Minibinder design against an Agromyces universal stress protein

A proline at the entrance to a hydrophobic strand marks this site on the target, a universal stress protein from Agromyces. All structures and binding outcomes here are computed, and none is measured.

Target sequence: MSGVVSPEDADMPEILIDPDPPDLDEEPPGSPAIVVGVDGSDSSVAAVRYAAGLAPALNLPLHVLSVWDYPTFMDGGFSPALDWSPLDDAKRIVREAALASFDEAPPDWLTLRTRRGRPTEVLIAESRYAEMIVLGSRGHGGFVGLLLGSVSAACAEHAHCPVLVVHGR

Starting binder: GVRARLTPDYLALQFDDGALLFLPPRVYDLELGRPVPPPYEEDADEIEEDPPVELFEEGDDVFLRVEVDTPAGERVFVWKLR

Structure prediction before any mutation:
Amino acid sequence: MSGVVSPEDADMPEILIDPDPPDLDEEPPGSPAIVVGVDGSDSSVAAVRYAAGLAPALNLPLHVLSVWDYPTFMDGGFSPALDWSPLDDAKRIVREAALASFDEAPPDWLTLRTRRGRPTEVLIAESRYAEMIVLGSRGHGGFVGLLLGSVSAACAEHAHCPVLVVHGR
Amino acid sequence: GVRARLTPDYLALQFDDGALLFLPPRVYDLELGRPVPPPYEEDADEIEEDPPVELFEEGDDVFLRVEVDTPAGERVFVWKLR
């Protein structure tokens, strides 16, 4: 018989892996949704927790999305036998953010996703179908003095839907 | 309390918990029932403390309404959230 599955693993939904290469013009399954972008930082986990409160309040599903790509040095034709996988890192990031944000069985409105591409391009494309993009921020403060990361700043300016930037505390 | 910042690129709202909501440069026109470009405001960069902010429903839709004072007068911004 197969190996033991931990209770935490058995409770999390399956991670949906978008096609590689992705079609950024195609509507993601389960749209429209709130899409929260995660990169493994504490601020992105805070963003997931904030979005977890918003999703039921707005009666919308929540997608936890990690964007991944191969490093530019791999564009030179490196062997596919490399032991490193950015997709596996993206899966770990999404799973860890979900585990940190949901203490009990995950709700049926939660979807875990990965998508290949550059974060700003993917999130702006996602914004065509999402009702809201949620992202973490590095810092605190009011409008004056707030430091947005490059992804958050690009989304604030270019997204096709509202963008919520959440500060970790 | 809510702080609003209107720029040519977006309307930003800052809530008491520090979260920032950036609304794109499209607002919902309730009479037309569709998004339209925002009011004409070149070089706008206005900050307003505690502007009127309202969430309301029409049918199955949820809307956010914000009133902002501008040099051209009061403007009402509406965005469809659901």

The binder has 82 residues. Its third strand pairs with the target strand through backbone hydrogen bonds, from Leu20 to target Val165 and from Phe22 to target Val163, while binder Leu23 and Pro24 rest against the proline, target Pro162. Elsewhere, binder Asp17 meets target Tyr50, and binder Arg82 reaches target Leu58 and Leu60. Each step changes the working design, meaning the best binder so far, and is compared with it.

Step 1. In silico, leucine 20 to glutamate together with proline 38 to phenylalanine should raise affinity for the target. Glu20 keeps the backbone bond to target Val165 but gives up the leucine's packing against target Phe143 and Leu146. Binder position 38 lies in a loop with no lasting target contact before or after. The contacts do not explain the gain, and this step cannot credit either change alone. Both are carried forward.

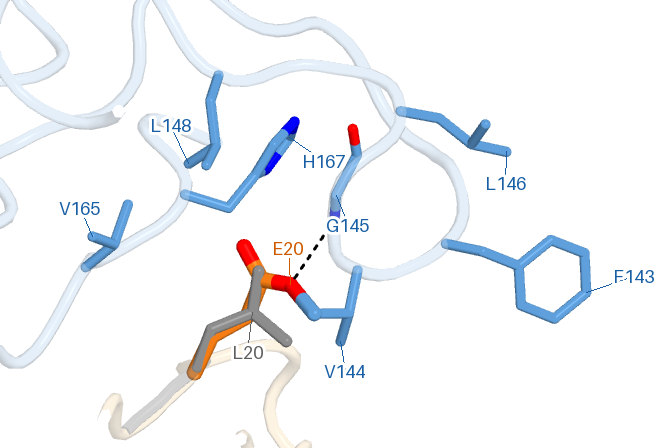
Leucine 20 to glutamate, with the old side chain in gray, the new one in orange, and target residues including Phe143, Leu146, Val165 and His167 in blue. Dashes in these pictures mark polar contacts in a single prediction; the text follows the consensus of the predictions, so the two can differ.

Step 2. I'd call aspartate 17 to glutamate a heavy loser for predicted binding. From its loop, Asp17 lies against target Tyr50 and hydrogen-bonds to it. Glu17 does neither and only grazes target Arg169. Binder Gly18 gains a backbone bond to target His167, while binder Arg82 loses contact with target Asn59. The charge is unchanged, so the extra methylene probably spoils the fit beside the tyrosine. Asp17 stays.

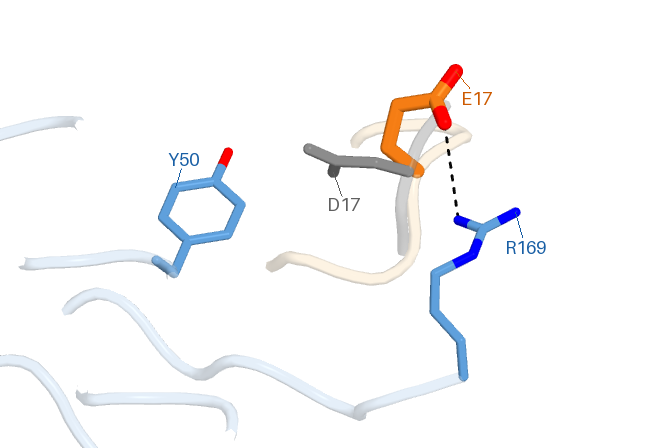
Aspartate 17 to glutamate, with target Tyr50 and Arg169.

Step 3. The binder with glutamate 74 to proline is a stronger predicted hit than the working design. Position 74 is in the binder's eighth strand, and neither residue holds a contact with the target. Proline restricts the backbone and might steady the fold, but the interface itself offers no explanation. Pro74 joins the working design.

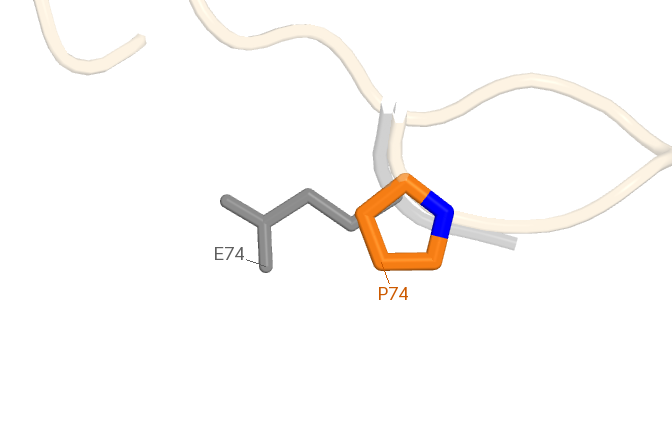
Glutamate 74 to proline, with no target residue near enough to draw.

Step 4. For the tyrosine 40 to phenylalanine variant, modelled affinity rises relative to the working design. The change removes a hydroxyl from a binder loop residue that has no persistent target contact in either form. Any benefit is presumably indirect, perhaps through how the ring sits within the binder. Phe40 is kept.

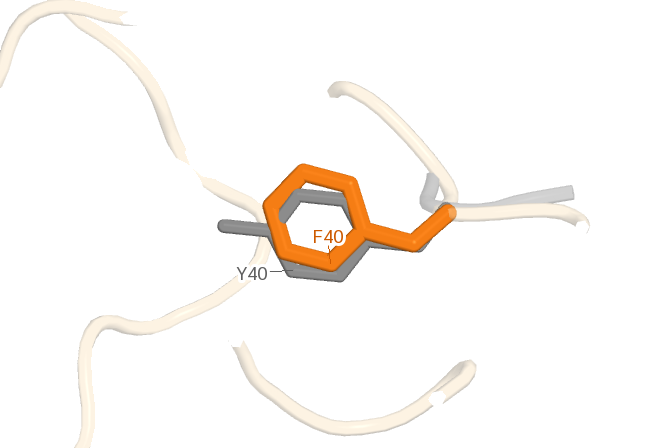
Tyrosine 40 to phenylalanine, with no target residue in drawing range.

Step 5. In silico, arginine 34 to glutamate should not appreciably alter affinity. This reverses a charge on the binder's fifth strand, but neither side chain settles against the target, which may be why it matters so little. The working design retains Arg34.

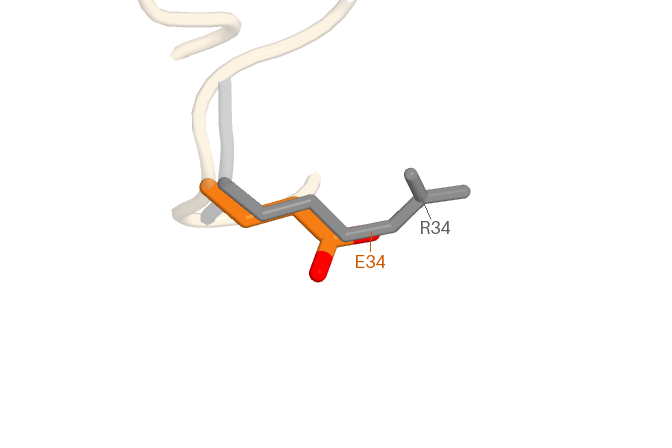
Arginine 34 to glutamate, with no target residue close enough to show.

Step 6. I'd call aspartate 9 to arginine a loser for predicted binding, by a wide margin. Binder loop residue Asp9 sits near target Glu157, so a positive charge might seem a way to turn repulsion into attraction. The variant, however, cannot be placed reliably on the target, leaving no trustworthy contacts to explain the loss. Asp9 remains.

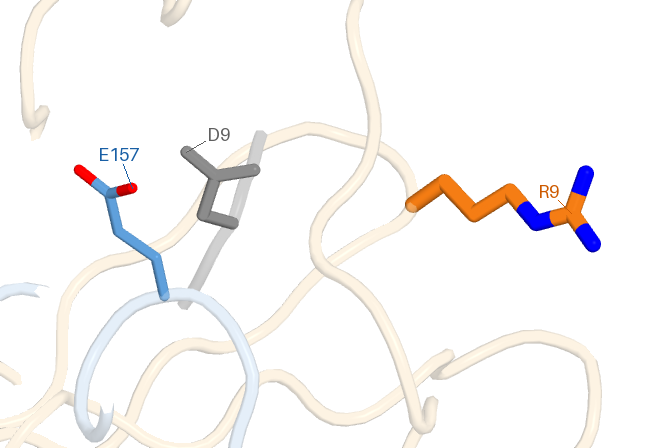
Aspartate 9 to arginine near target Glu157, with the variant laid onto the earlier design's pose.

Step 7. The binder with tyrosine 10 to aspartate and phenylalanine 22 to tyrosine is a far weaker predicted hit. Tyr10, on the second strand, lies against target Ala156 and Glu157. Asp10 loses that packing, and binder Asp9 is no longer near Glu157. Tyr22 keeps the backbone bond to target Val163 and contact with target Ala156 and Val165, but loses target Leu148. Added polarity probably suits this largely hydrophobic patch poorly, though the two effects cannot be separated. Neither change is kept.

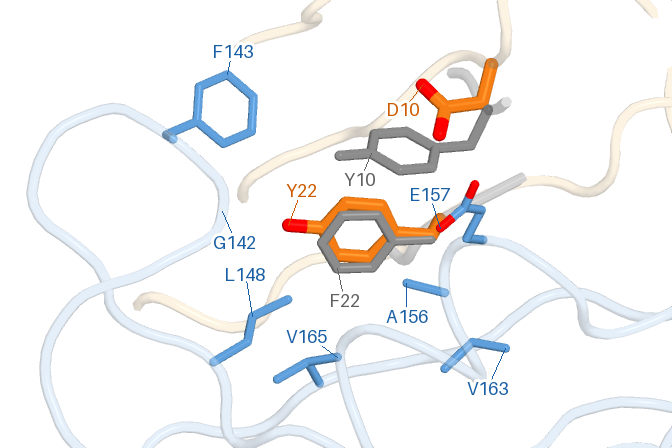
Tyrosine 10 to aspartate and phenylalanine 22 to tyrosine, with target residues including Leu148, Ala156, Glu157 and Val165.

Step 8. For the leucine 23 to phenylalanine variant, computed affinity falls sharply. Both side chains rest on target Pro162 from the third strand, and binder Leu21 even gains contact with target Met132. No lost contact accounts for the drop, although the larger, flat ring may fit this spot less comfortably than leucine. Leu23 stays.

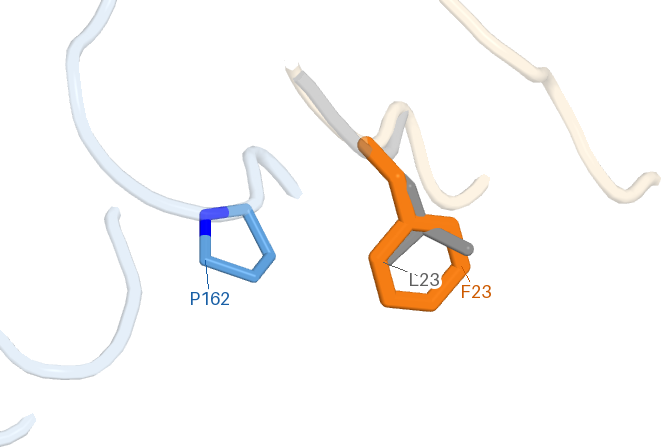
Leucine 23 to phenylalanine, beside target Pro162.

Step 9. In silico, glutamine 14 to arginine with alanine 19 to leucine should leave affinity about the same. Gln14, on the second strand, has no lasting target contact in the working design, whereas Arg14 reaches target His167. On the third strand, Leu19 keeps the alanine's contact with target Tyr50 and adds target Leu164 and Val166. Binder Gly18 gains a backbone bond to His167, but binder Asp17 loses its hydrogen bond and packing with Tyr50. The gains and losses plausibly cancel, and neither change is adopted.

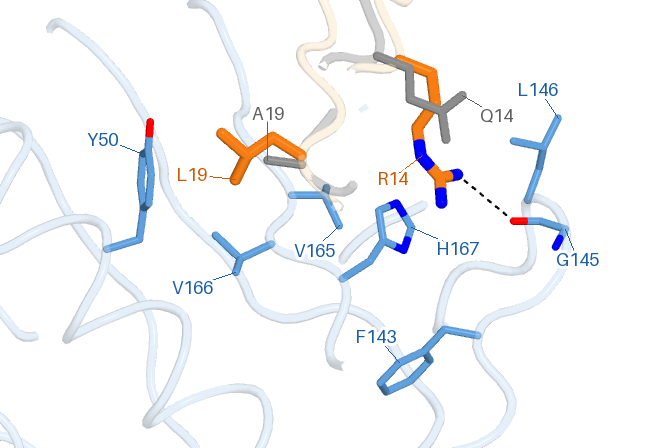
Glutamine 14 to arginine and alanine 19 to leucine, with target residues including Tyr50, Val166 and His167.

Step 10. I'd call proline 24 to lysine a major loser for modelled binding. Pro24, in the loop just past the third strand, nestles against target Cys161 and Pro162. Lys24 trades this for a hydrogen bond to the backbone of target Glu157, and binder Phe22 adds packing against target Val163. A bond from a flexible side chain seems a poor replacement for the compact ring's fit. Pro24 is retained.

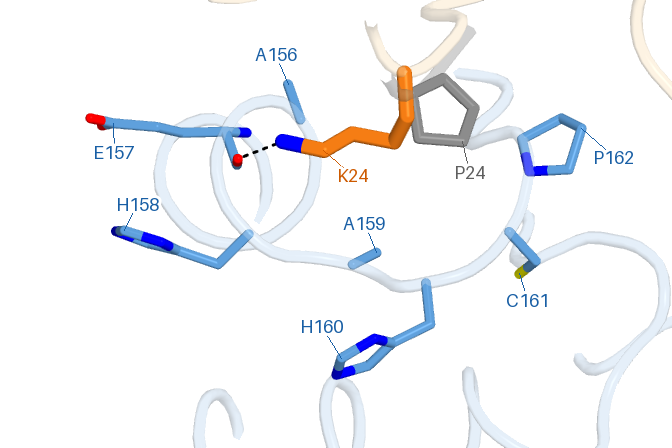
Proline 24 to lysine, with the target stretch from Ala156 to Pro162.

Step 11. The binder with leucine 81 to asparagine is a much weaker predicted hit. Leu81, on the eighth strand, only brushes target Leu60, Glu131, Met132 and Pro162, and Asn81 brushes Glu131 alone. Next door, binder Arg82 loses its hydrogen bond to target Leu58 and its packing against target Asn59 and Leu60. The leucine may therefore matter by holding its neighbour in position. The change is dropped.

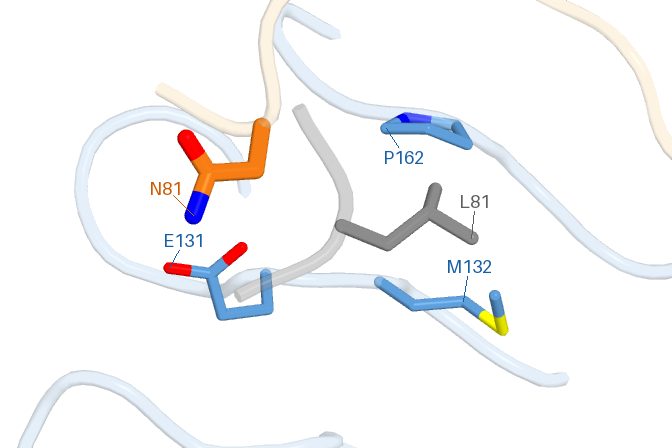
Leucine 81 to asparagine, with target Glu131, Met132 and Pro162.

Step 12. For the arginine 82 to glutamate variant, expected affinity falls steeply. Arg82, the binder's last residue, hydrogen-bonds to the backbone of target Leu58 and lies along Leu58, Asn59 and Leu60. Glu82 merely skims target Glu131. Glutamate is shorter and cannot donate a hydrogen bond to a backbone carbonyl, which likely explains the loss. Arg82 stays.

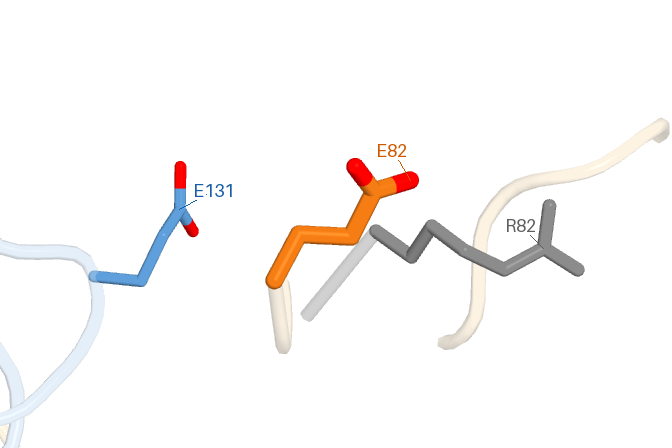
Arginine 82 to glutamate near target Glu131, with the old binder laid onto the new pose.

Step 13. In silico, leucine 21 to phenylalanine should lower affinity greatly. Leu21 sits in the middle of the pairing strand against target Leu164. Phe21 keeps that contact and spreads onto target Met132, Pro162 and Val163. The wider contact does not explain the result, but one possibility is that the bulky ring strains the fit between the strands. Leu21 remains.

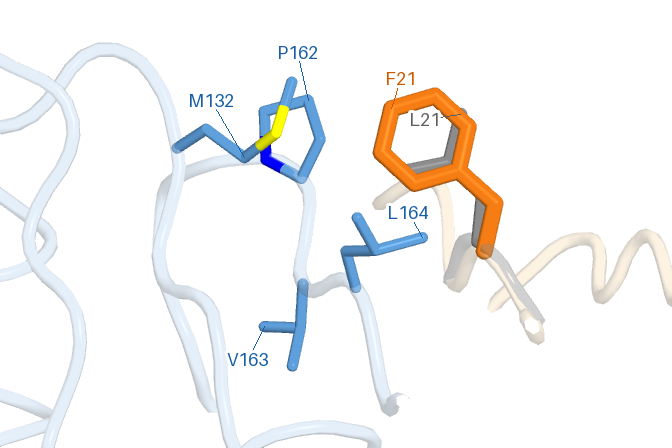
Leucine 21 to phenylalanine, with target Met132, Pro162, Val163 and Leu164.

Step 14. I'd call glutamate 20 to isoleucine neutral for predicted binding. In the working design, Glu20 hydrogen-bonds to target His167 as well as making its backbone bond to target Val165. Ile20 keeps the backbone bond and exchanges the histidine for packing against target Leu146. The polar and hydrophobic contacts appear to be worth about the same. Glu20 stays.

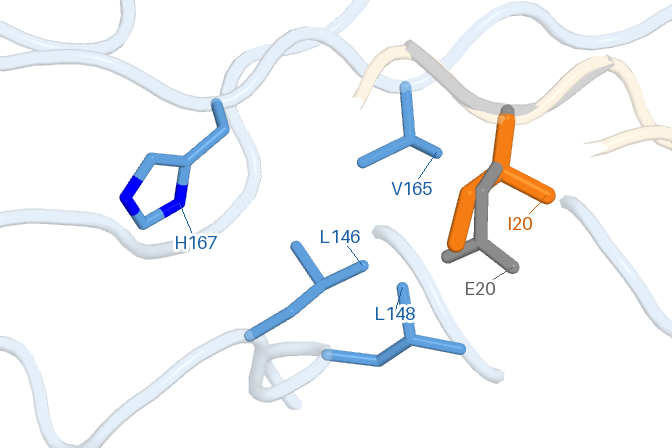
Glutamate 20 to isoleucine, with target Leu146, Leu148, Val165 and His167.

Step 15. The binder with glutamate 20 to leucine is predicted to be a comparable hit to the working design. Restoring the starting residue removes the bond to target His167 and leaves just the backbone bond to target Val165. The side chain thus seems to matter little, hinting that binder Phe38 contributed the gain in step 1, though the rest of the binder has changed since then. Glu20 is retained.

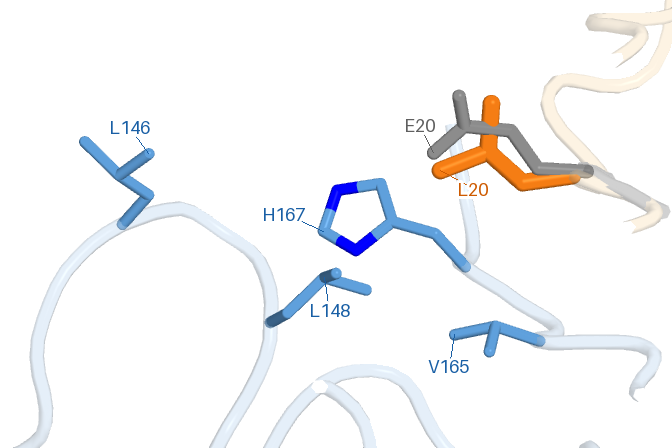
Glutamate 20 to leucine, among target Leu146, Leu148, Val165 and His167.

Step 16. For the variant with glutamine 14 to glutamate and aspartate 43 to serine, computed affinity stays about level. One change adds a negative charge to the binder's second strand, and the other removes one from a loop. Neither position holds a target contact before or after, which fits the flat result. Neither change goes forward.

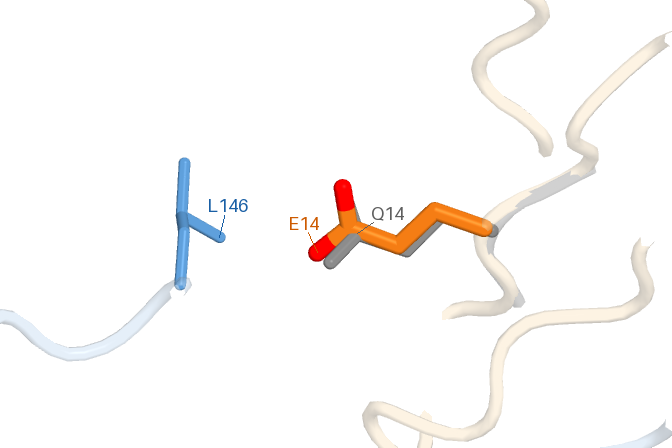
Glutamine 14 to glutamate, with target Leu146.

Step 17. I'd call aspartate 17 to proline with alanine 19 to glutamine a big loser for predicted binding. Pro17 gives up the aspartate's hydrogen bond and packing with target Tyr50. Gln19 still lies against that tyrosine, as the alanine does, but the binder shifts on the target. A stiffened loop, the larger residue at 19, or both could be responsible. Both changes are discarded.

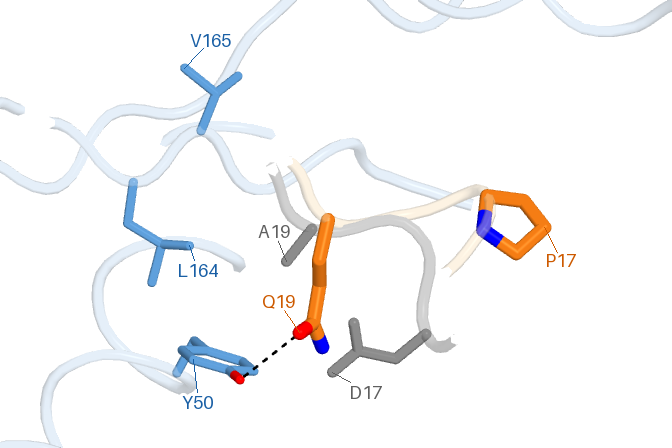
Aspartate 17 to proline and alanine 19 to glutamine, with target Tyr50, Leu164 and Val165.

Step 18. In silico, glutamine 14 to tryptophan should lower affinity for the target. Where the glutamine has no lasting contact, Trp14 reaches target Val144, and binder Glu20 adds packing against target His167. These contacts do not explain the decline. Since variants carrying arginine or glutamate here hold level, the rigid bulk of the indole may be the difficulty. Gln14 stays.

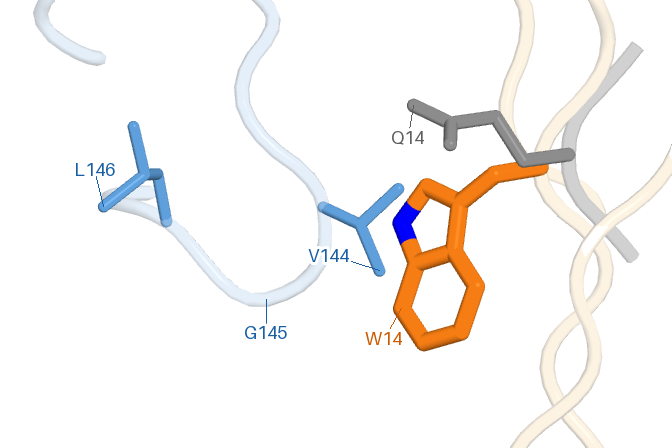
Glutamine 14 to tryptophan, with target Val144, Gly145 and Leu146.

The best design overall is the one reached in step 4. It carries leucine 20 to glutamate, proline 38 to phenylalanine, tyrosine 40 to phenylalanine and glutamate 74 to proline. It is predicted to bind far better than the start, and its interface is modelled with confidence.

Final binder: GVRARLTPDYLALQFDDGAELFLPPRVYDLELGRPVPFPFEEDADEIEEDPPVELFEEGDDVFLRVEVDTPAGPRVFVWKLR

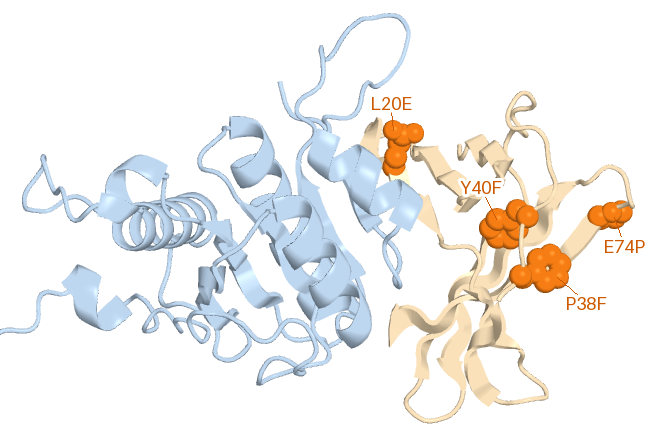
The final complex, with the target in pale blue, the binder in pale orange and the side chains that differ from the start as orange spheres.

The predictions favor a binder strand that pairs with the backbone of target Val163 and Val165 and presents hydrophobic side chains of well-matched size. That means leucine at 21 against target Leu164, phenylalanine at 22 against target Leu148, Ala156 and Val165, and leucine at 23 and proline at 24 against target Pro162. Around this core, they favor a short aspartate at 17 for target Tyr50, and arginine at 82, apparently supported by leucine at 81, for target Leu58 to Leu60. Binder Tyr10 covers target Ala156 and Glu157, though its value is tested only jointly with Phe22.

Binder position 20 accepts glutamate, isoleucine or leucine. Phe40, Pro74 and possibly Phe38 help without any lasting target contact. The predictions argue against aromatic bulk at binder positions 14, 21 and 23, glutamate at 17 or 82, lysine at 24, asparagine at 81 and arginine at 9, even where such a change adds contacts or appears to improve the match of charges.